Side-chain swaps in an antibody Fv against a yippee-like protein

The target was protein yippee-like from Bovidae, possibly just one domain of it: VFRASAIKMGRIFLDHIGGTRLFSCANCDTILTNRSELISTRFTGATGRAFLFNKVVNLQYSEVQDRVMLTGRHMVRDVSCKNCNSKLGWIYEFATEDSQRYKEGRVILERALVRESEGFEEHVPSDNS

The starting Fv, numbered sequentially along each chain, was: VH: QVQLQESGPGLVKPSETLSLTCTVSGSSLSTDDYHWVRQPPGKGLEGLGVIDSEGQAYYNSALMSRVTISKDNSKSQVSLKMSSLTAADTAVYYCARDGDNYAMDVWGQGTTVTVSS VL: DIQMTQSPSSLSASLGDRVTISCSASQGINKDLNWYQQKPDGTVKLLIYYASKLQSGVPSRFSGSGSGTDYTLTISSLQPEDIATYYCQQDYGETVTFGGGTKLEIK

Backbone model:
């Protein structure tokens, strides 16, 4: 089934994830994940520092690729923003070393490619009655 | 509020192994990264390595053959071991938390280690 | 490892002066750069993170700027409590590295 890309952007369903510390696409501000999903900040990508997350929404995925890293061979997919197609990082599909399997199913977002903000919440008045 | 406290021997002999402990309060070891940083007398800060929330450690390339960083989540402790000590390893050793701002925003007071030869 | 070159190595300035400290990386670090203050008693605190973001509780006279390989810490009006050594630090690579430090004294 064929759909025009411009019209697809107008029909794209975006998921909510909630939370108070949000990460969004640096290009279009589509919400991707929140701070409670952050597992590690010690990764590196093409743009520098990268963050490993347990759950990220509003992504589209490339074909599976082999990637040889210092920690061994991995199978990954590049991930990009579902709304604007900007590259954001990758997802680990498989790790050959047992010590690295904790990454499987988890997503890297590159720090430079996302924007962090406070999530929306109503102010609770500080009532000093 | 997060607090870090380094502890360990103040005096160590050359060729021995240094063992330092950083005790963390007010934060979980499973959510933040922890650095070890040292400062020789009269010199600048030198990063030794970092351990991430999943327990993977990353080391300064010049020192990686001699340095091990580990953690014990149940004791809220991050450990540094450094083998084959020489006088050049005399320094103040700090631990630091890499938290919400992705920078070392909480530092311990530091512990002085002298390697006497 | 990424080398960080800091200049000047020491600096003497008068109260109220505008002070700038430079930090240069051996490769582009895409704003993954932090600034720290070390007081004479050895206490270290974060001033600026991600090149230009002010840490909570740090006076607004401190600011950071830069991109690529070149970064600057600025103190807009020097105060007595600013006597310290200042360090830049990159977090672009897997391991962090620091600049050599800038010792700031007040005339």
């Amino acid at each position: 089934v064929f759909r025009a890309s411009a019209i697809k952007m107008g029909r794209i369903f975006l998921d909510h994830i909630g939370g108070t510390r949000l990460f969004s696409c640096a290009n279009c501000d589509t919400i991707l994940t929140n701070r409670s999903e952050l597992i590690s900040t010690r990764f590196t990508g093409a743009t520098g520092r990268a963050f490993l997350f347990n759950k990220v929404v509003n992504l589209q995925y490339s074909e599976v690729q082999d990637r040889v890293m210092l920690t061994g061979r991995h199978m990954v997919r590049d991930v990009s923003c579902k709304n604007c197609n900007s590259k954001l990082g990758w997802i680990y599909e498989f790790a050959t070393e047992d010590s690295q399997r904790y990454k499987e199913g988890r997503v890297i977002l590159e720090r430079a490619l996302v924007r962090e903000s406070e999530g929306f919440e109503e102010h609770v008045p500080s009532d000093n009655s | 509020q997060v607090q870090l406290q380094e502890s360990g021997p103040g005096l160590v002999k050359p060729s021995e192994t240094l063992s330092l402990t950083c005790t963390v309060s007010g934060s979980s070891l499973s959510t933040d990264d922890y650095h070890w940083v040292r400062q020789p007398p009269g010199k600048g800060l030198e990063g030794l390595g970092v351990i991430d929330s999943e327990g993977q450690a990353y080391y300064n390339s010049a020192l990686m053959s001699r340095v091990t960083i580990s953690k014990d989540n149940s004791k809220s402790q991050v450990s540094l071991k450094m083998s084959s000590l020489t006088a050049a390893d005399t320094a103040v050793y700090y631990c630091a938390r890499d938290g919400d701002n992705y920078a070392m925003d909480v530092w311990g007071q530091g512990t002085t280690v002298t390697v006497s030869s | 490892d990424i080398q960080m070159t800091q200049s000047p190595s020491s600096l003497s300035a008068s109260l109220g002066d505008r002070v700038t400290i430079s930090c240069s990386a051996s490769q582009g670090i895409n704003k993954d750069l932090n600034w720290y203050q070390q007081k004479p008693d050895g206490t270290v605190k974060l001033l600026i993170y991600y090149a230009s973001k002010l840490q909570s509780g740090v006076p607004s006279r401190f600011s950071g700027s830069g991109s690529g390989t070149d970064y600057t810490l600025t103190i807009s009006s020097l105060q007595p409590e600013d006597i310290a050594t200042y360090y830049c630090q990159q977090d672009y690579g897997e391991t962090v590295t620091f600049g050599g430090g800038t010792k700031l004294e007040i005339k």

All structures and binding outcomes here were computed, and none came from an assay.

The first design put isoleucine in place of heavy-chain Asp33, glutamate in place of heavy-chain Asp100 and asparagine in place of light-chain Asp32. These aspartates had formed salt bridges with target Arg42, Arg21 and Arg35, and Arg111, respectively. Checked in silico, it looked like a major downgrade, with no reliable pose. Removing two charges facing arginines probably hurt, though no swap was isolated.

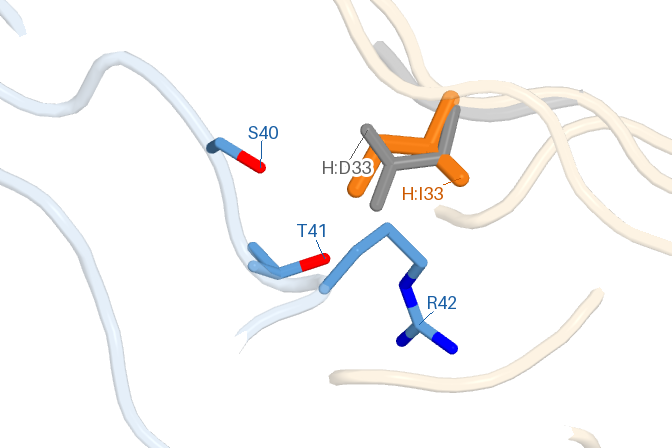
Isoleucine in place of heavy-chain Asp33, overlaid on the earlier pose near target Thr41 and Arg42 (old side chain gray, new orange, target blue). The close-ups each come from a single predicted structure, whose polar contacts are dashed; the text follows the consensus of the predictions, so the two can differ.

Next came glutamine in place of light-chain Tyr49, which had no lasting target contact, and glutamate in place of light-chain Asp91, which had bridged target Arg42 and Arg49. Predicted affinity decreased sharply, and the pose was uncertain. The longer acid may have fitted poorly between the arginines, or the framework swap may have mattered.

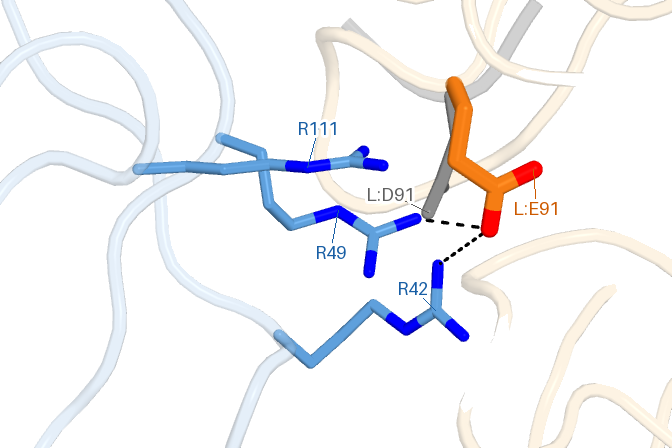
Glutamate in place of light-chain Asp91, with target Arg42, Arg49 and Arg111.

Three heavy-chain swaps followed: glutamate in place of Asp32, leucine in place of Asp52 and glutamine in place of Asn101. Asp32 had paired with target Arg35, Asp52 had hydrogen-bonded to target Ser40 beside Arg42, and Asn101 had grazed target Arg111. Relative to the baseline, modelled binding deteriorated. No dependable pose emerged, but leucine's inability to hydrogen-bond to Ser40 was one plausible cost.

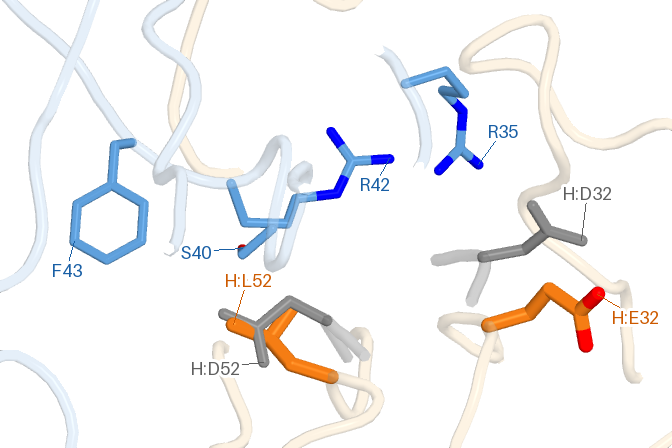
Leucine in place of heavy-chain Asp52 and glutamate in place of heavy-chain Asp32, with target Arg35, Ser40 and Arg42.

Another design tried tyrosine in place of heavy-chain Asp52, the partner of target Ser40, with proline in place of the non-contacting light-chain Tyr49 and glycine in place of light-chain Tyr92, which had rested against target Thr47 and Gly48. The computed binding call was a loss, again without a trustworthy pose. Bulk at heavy-chain position 52 or a framework proline could have been responsible.

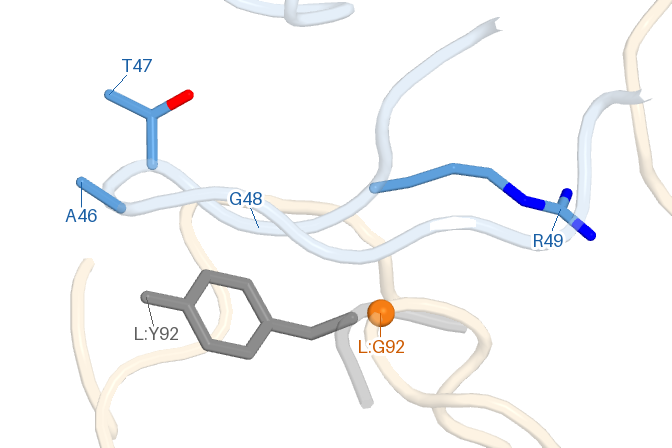
Glycine in place of light-chain Tyr92, with target Thr47, Gly48 and Arg49.

Glutamate then went in place of heavy-chain Asp33, which had bonded to target Thr41 and Arg42. In the model, this variant behaved as a greatly improved binder, and it became the baseline. Glu33 kept both interactions, lay against Thr41 and added a hydrogen bond to its backbone, probably thanks to the extra methylene's reach. Salt bridges also appeared from heavy-chain Glu54 to target Arg106 and heavy-chain Asp98 to target Arg49, although light-chain backbone bonds to Arg49 disappeared.

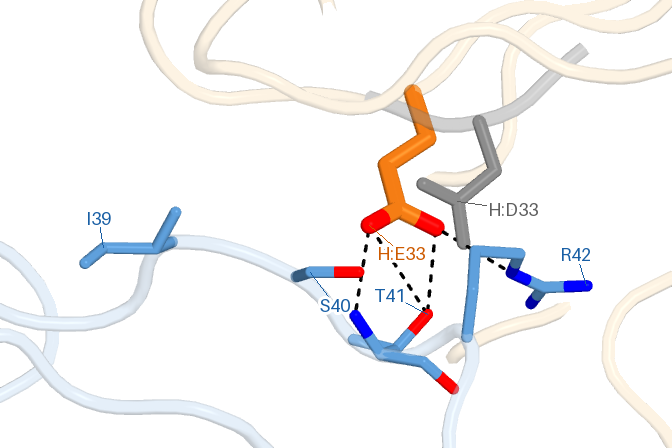
Glutamate in place of heavy-chain Asp33, with target Ser40, Thr41 and Arg42.

The next swap was isoleucine in place of heavy-chain Asp98, which had paired with target Arg42 and Arg49. In silico it looked like a wash, so Asp98 stayed. Isoleucine leaned against Arg42, and the light-chain backbone bonds to Arg49 returned. With other acids still serving both arginines, this charge was apparently dispensable.

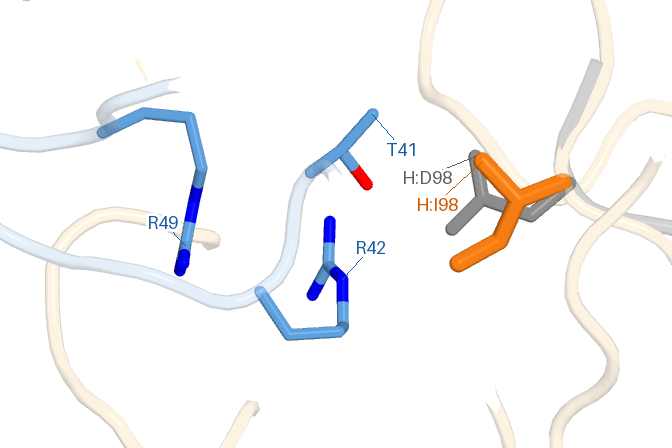
Isoleucine in place of heavy-chain Asp98, with target Arg42 and Arg49.

Serine in place of heavy-chain Glu33, the partner of target Thr41 and Arg42, was combined with tyrosine in place of the non-contacting light-chain Ser56. The variant's predicted affinity decreased. The pose shifted, and Ser33 merely rested against Arg42, without the salt bridge or the bonds to Thr41. Since Tyr56 made no stable contact either, losing the long acid was the likelier cause.

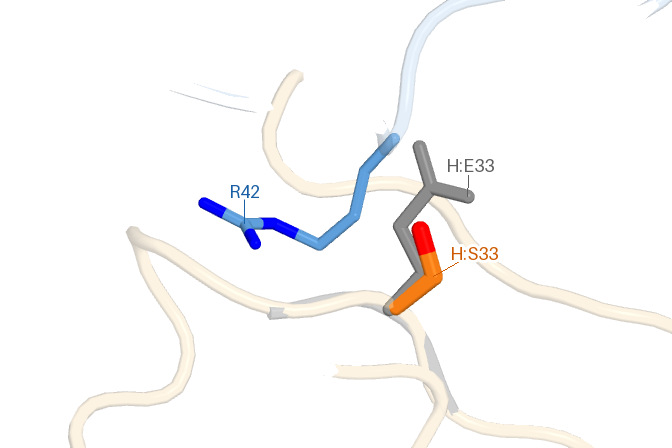
Serine in place of heavy-chain Glu33 near target Arg42, with the old binder overlaid on the new pose.

Then came phenylalanine in place of heavy-chain Tyr58 and serine in place of light-chain Tyr50. Tyr58 had touched target Arg42 and hydrogen-bonded to target Tyr102, while Tyr50 had lain against target Arg111. Computed binding improved, and both swaps entered the baseline. Phe58 contacted target Arg42 and Phe43, and Ser50 hydrogen-bonded to Arg111, though heavy-chain Asp32 and Asp98 each lost a salt bridge. Either new contact could have helped.

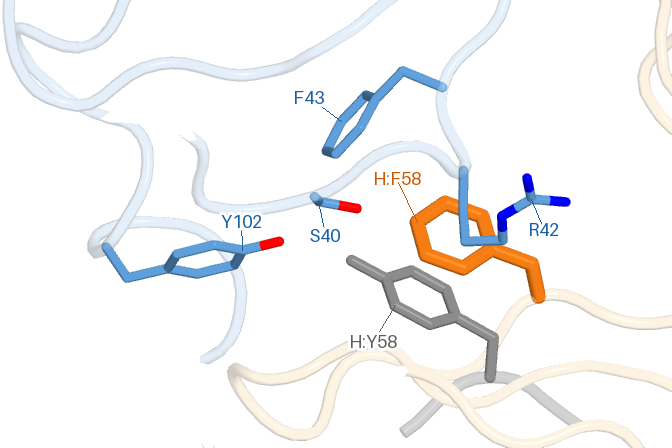
Phenylalanine in place of heavy-chain Tyr58, with target Arg42, Phe43 and Tyr102.

The following design had glycine in place of heavy-chain Ser53, which had hydrogen-bonded to the backbone of target Ile39, and asparagine in place of heavy-chain Asp100, which had bridged target Arg21 and Arg35. The predicted call was a loss. Gly53 hardly reached Ile39, and Asn100 touched Arg21 and hydrogen-bonded to Arg35 but could form no salt bridges. Both swaps plausibly contributed.

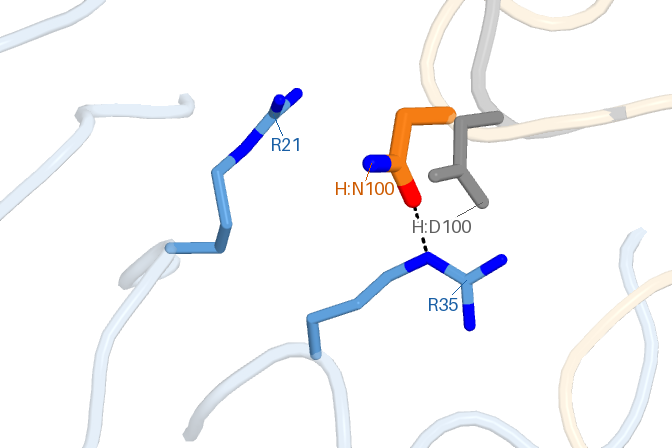
Asparagine in place of heavy-chain Asp100, with target Arg21 and Arg35.

Isoleucine was then tried in place of heavy-chain Tyr102, which had nestled among target Arg35, Thr41, Phe51, Arg111 and Glu116, hydrogen-bonding to Arg35 and Glu116. It behaved as a severely compromised binder in the model. Ile102 reached only Thr41 and Phe51, suggesting that this partly greasy, partly charged site needed the ring's breadth, its hydroxyl, or both.

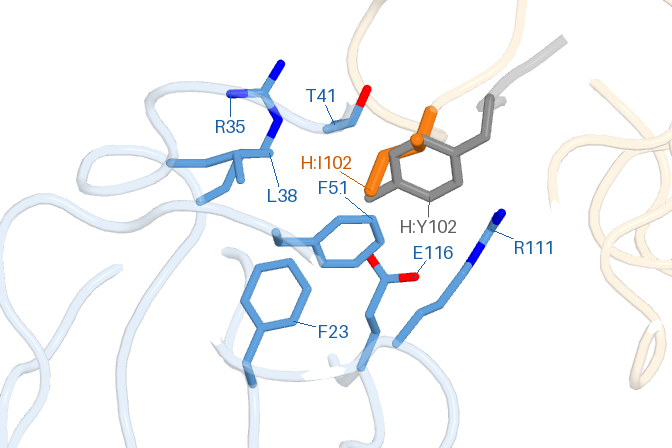
Isoleucine in place of heavy-chain Tyr102, with target Arg35, Thr41, Phe51, Arg111 and Glu116.

Aspartate went in place of light-chain Glu94, which had sat against target Thr44. Checked computationally, it looked like a wash and was not kept. Asp94 added a hydrogen bond to Thr44 while heavy-chain Tyr102 lost one to target Arg35, perhaps an even trade.

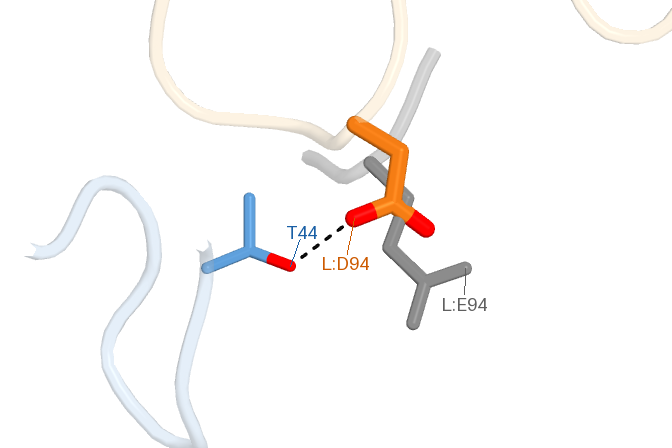
Aspartate in place of light-chain Glu94, with target Thr44.

Glycine was also tried in place of light-chain Glu94, the neighbor of target Thr44. Predicted affinity was maintained, and the baseline stood. Gly94 bonded to Thr44 through its backbone, while some heavy-chain contacts with target Arg35 lapsed. The side chain here apparently mattered little.

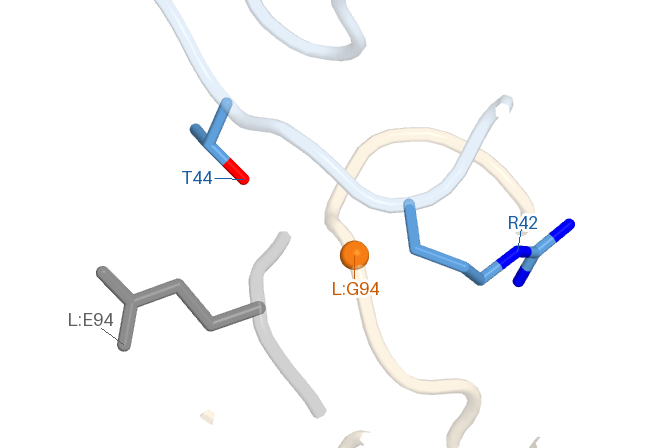
Glycine in place of light-chain Glu94 near target Arg42 and Thr44, with the old binder overlaid on the new pose.

Next were leucine in place of heavy-chain Ser53, threonine in place of light-chain Tyr92 and glutamate in place of light-chain Val96. Ser53 had bonded to target Ile39, Tyr92 had contacted target Thr47, Gly48 and Arg49, and Val96 had brushed target Arg42. Modelled binding improved, and all three were carried forward. Leu53 settled against target Leu38 and Ile39 with a backbone bond to the latter, Thr92's backbone bonded to target Thr44, and Glu96 found no steady partner. The salt bridges lost earlier by heavy-chain Asp32 and Asp98 returned. Leucine's hydrophobic fit was a plausible contributor, but was never tested alone.

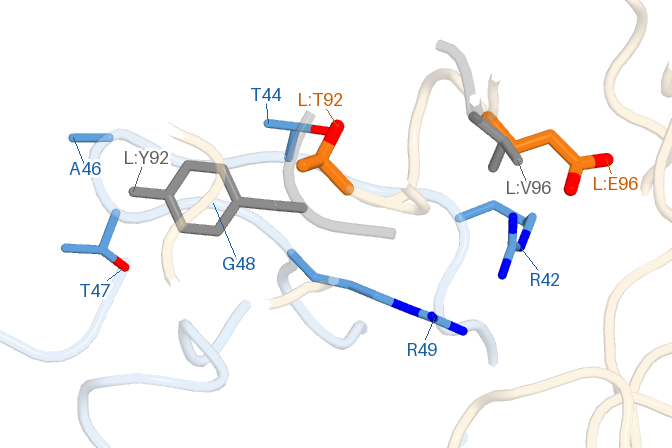
Threonine in place of light-chain Tyr92 and glutamate in place of light-chain Val96, with target Arg42, Thr44, Thr47 and Arg49.

Lysine in place of heavy-chain Tyr102 was combined with leucine in place of both light-chain Ser50 and Asp91. The tyrosine had filled the site around target Phe51, Ser50 had bonded to target Arg111, and Asp91 had bridged target Arg42 and Arg49. The computed call was a heavy loss, with no credible pose. Adding positive charge and removing an acid among arginines probably compounded the loss of the ring.

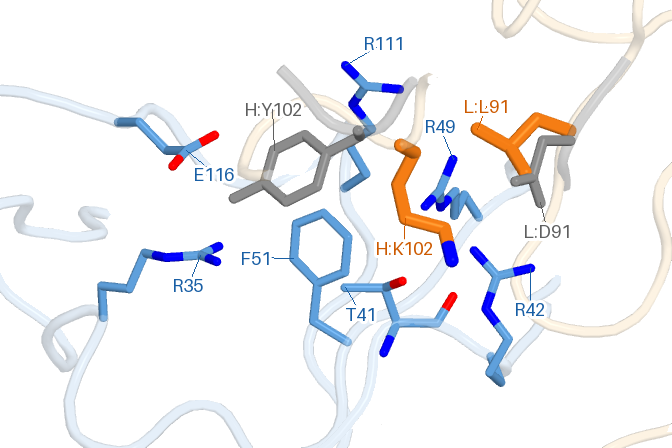
Lysine in place of heavy-chain Tyr102 and leucine in place of light-chain Asp91, overlaid on the earlier pose near target Arg42, Arg49, Phe51 and Arg111.

Serine went in place of heavy-chain Phe58, which had rested against target Arg42. The variant was predicted to behave like the baseline, so Phe58 stayed. Ser58 only skimmed Arg42, suggesting that the ring contributed little at this stage.

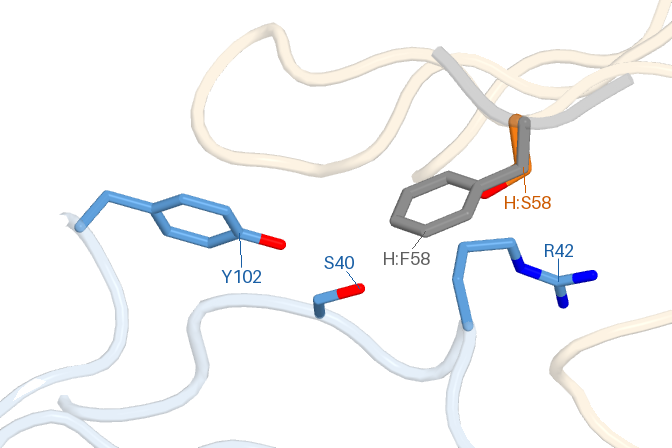
Serine in place of heavy-chain Phe58, with target Ser40, Arg42 and Tyr102.

The best design carried heavy-chain Glu33, Leu53 and Phe58 with light-chain Ser50, Thr92 and Glu96, and was predicted to bind far better than the start: VH: QVQLQESGPGLVKPSETLSLTCTVSGSSLSTDEYHWVRQPPGKGLEGLGVIDLEGQAFYNSALMSRVTISKDNSKSQVSLKMSSLTAADTAVYYCARDGDNYAMDVWGQGTTVTVSS VL: DIQMTQSPSSLSASLGDRVTISCSASQGINKDLNWYQQKPDGTVKLLIYSASKLQSGVPSRFSGSGSGTDYTLTISSLQPEDIATYYCQQDTGETETFGGGTKLEIK

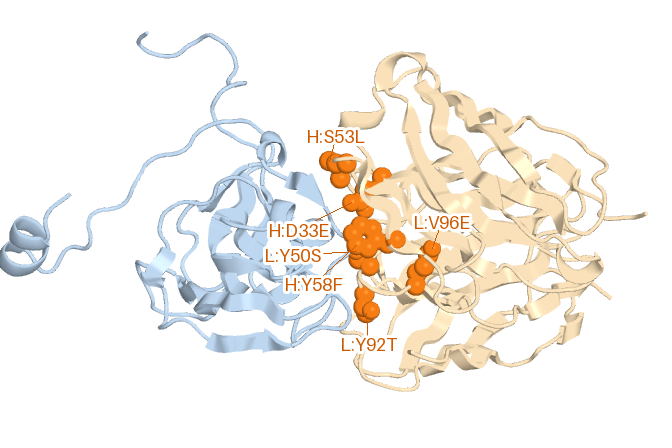
The final complex, with the target pale blue, the binder pale orange and side chains differing from the start as orange spheres.

Overall, the predictions favored an acidic surface facing this target's arginines. The clearest preferences, both on the heavy chain, were glutamate at 33 for target Thr41 and Arg42, and tyrosine at 102 for the site around target Phe51, Arg111 and Glu116. They also supported keeping aspartate at heavy-chain 52 and 100 and light-chain 32 and 91, although these changed only alongside other swaps. With the same caveat, leucine at heavy-chain 53 suited target Leu38 and Ile39, and serine at light-chain 50 suited target Arg111.

Heavy-chain 58 and 98 and light-chain 94 tolerated the alternatives tried. The predictions argued against replacing heavy-chain Tyr102 with an aliphatic or basic residue, stripping charge from the other arginine-facing acids, or assuming that glutamate's advantage over aspartate carries from one position to another.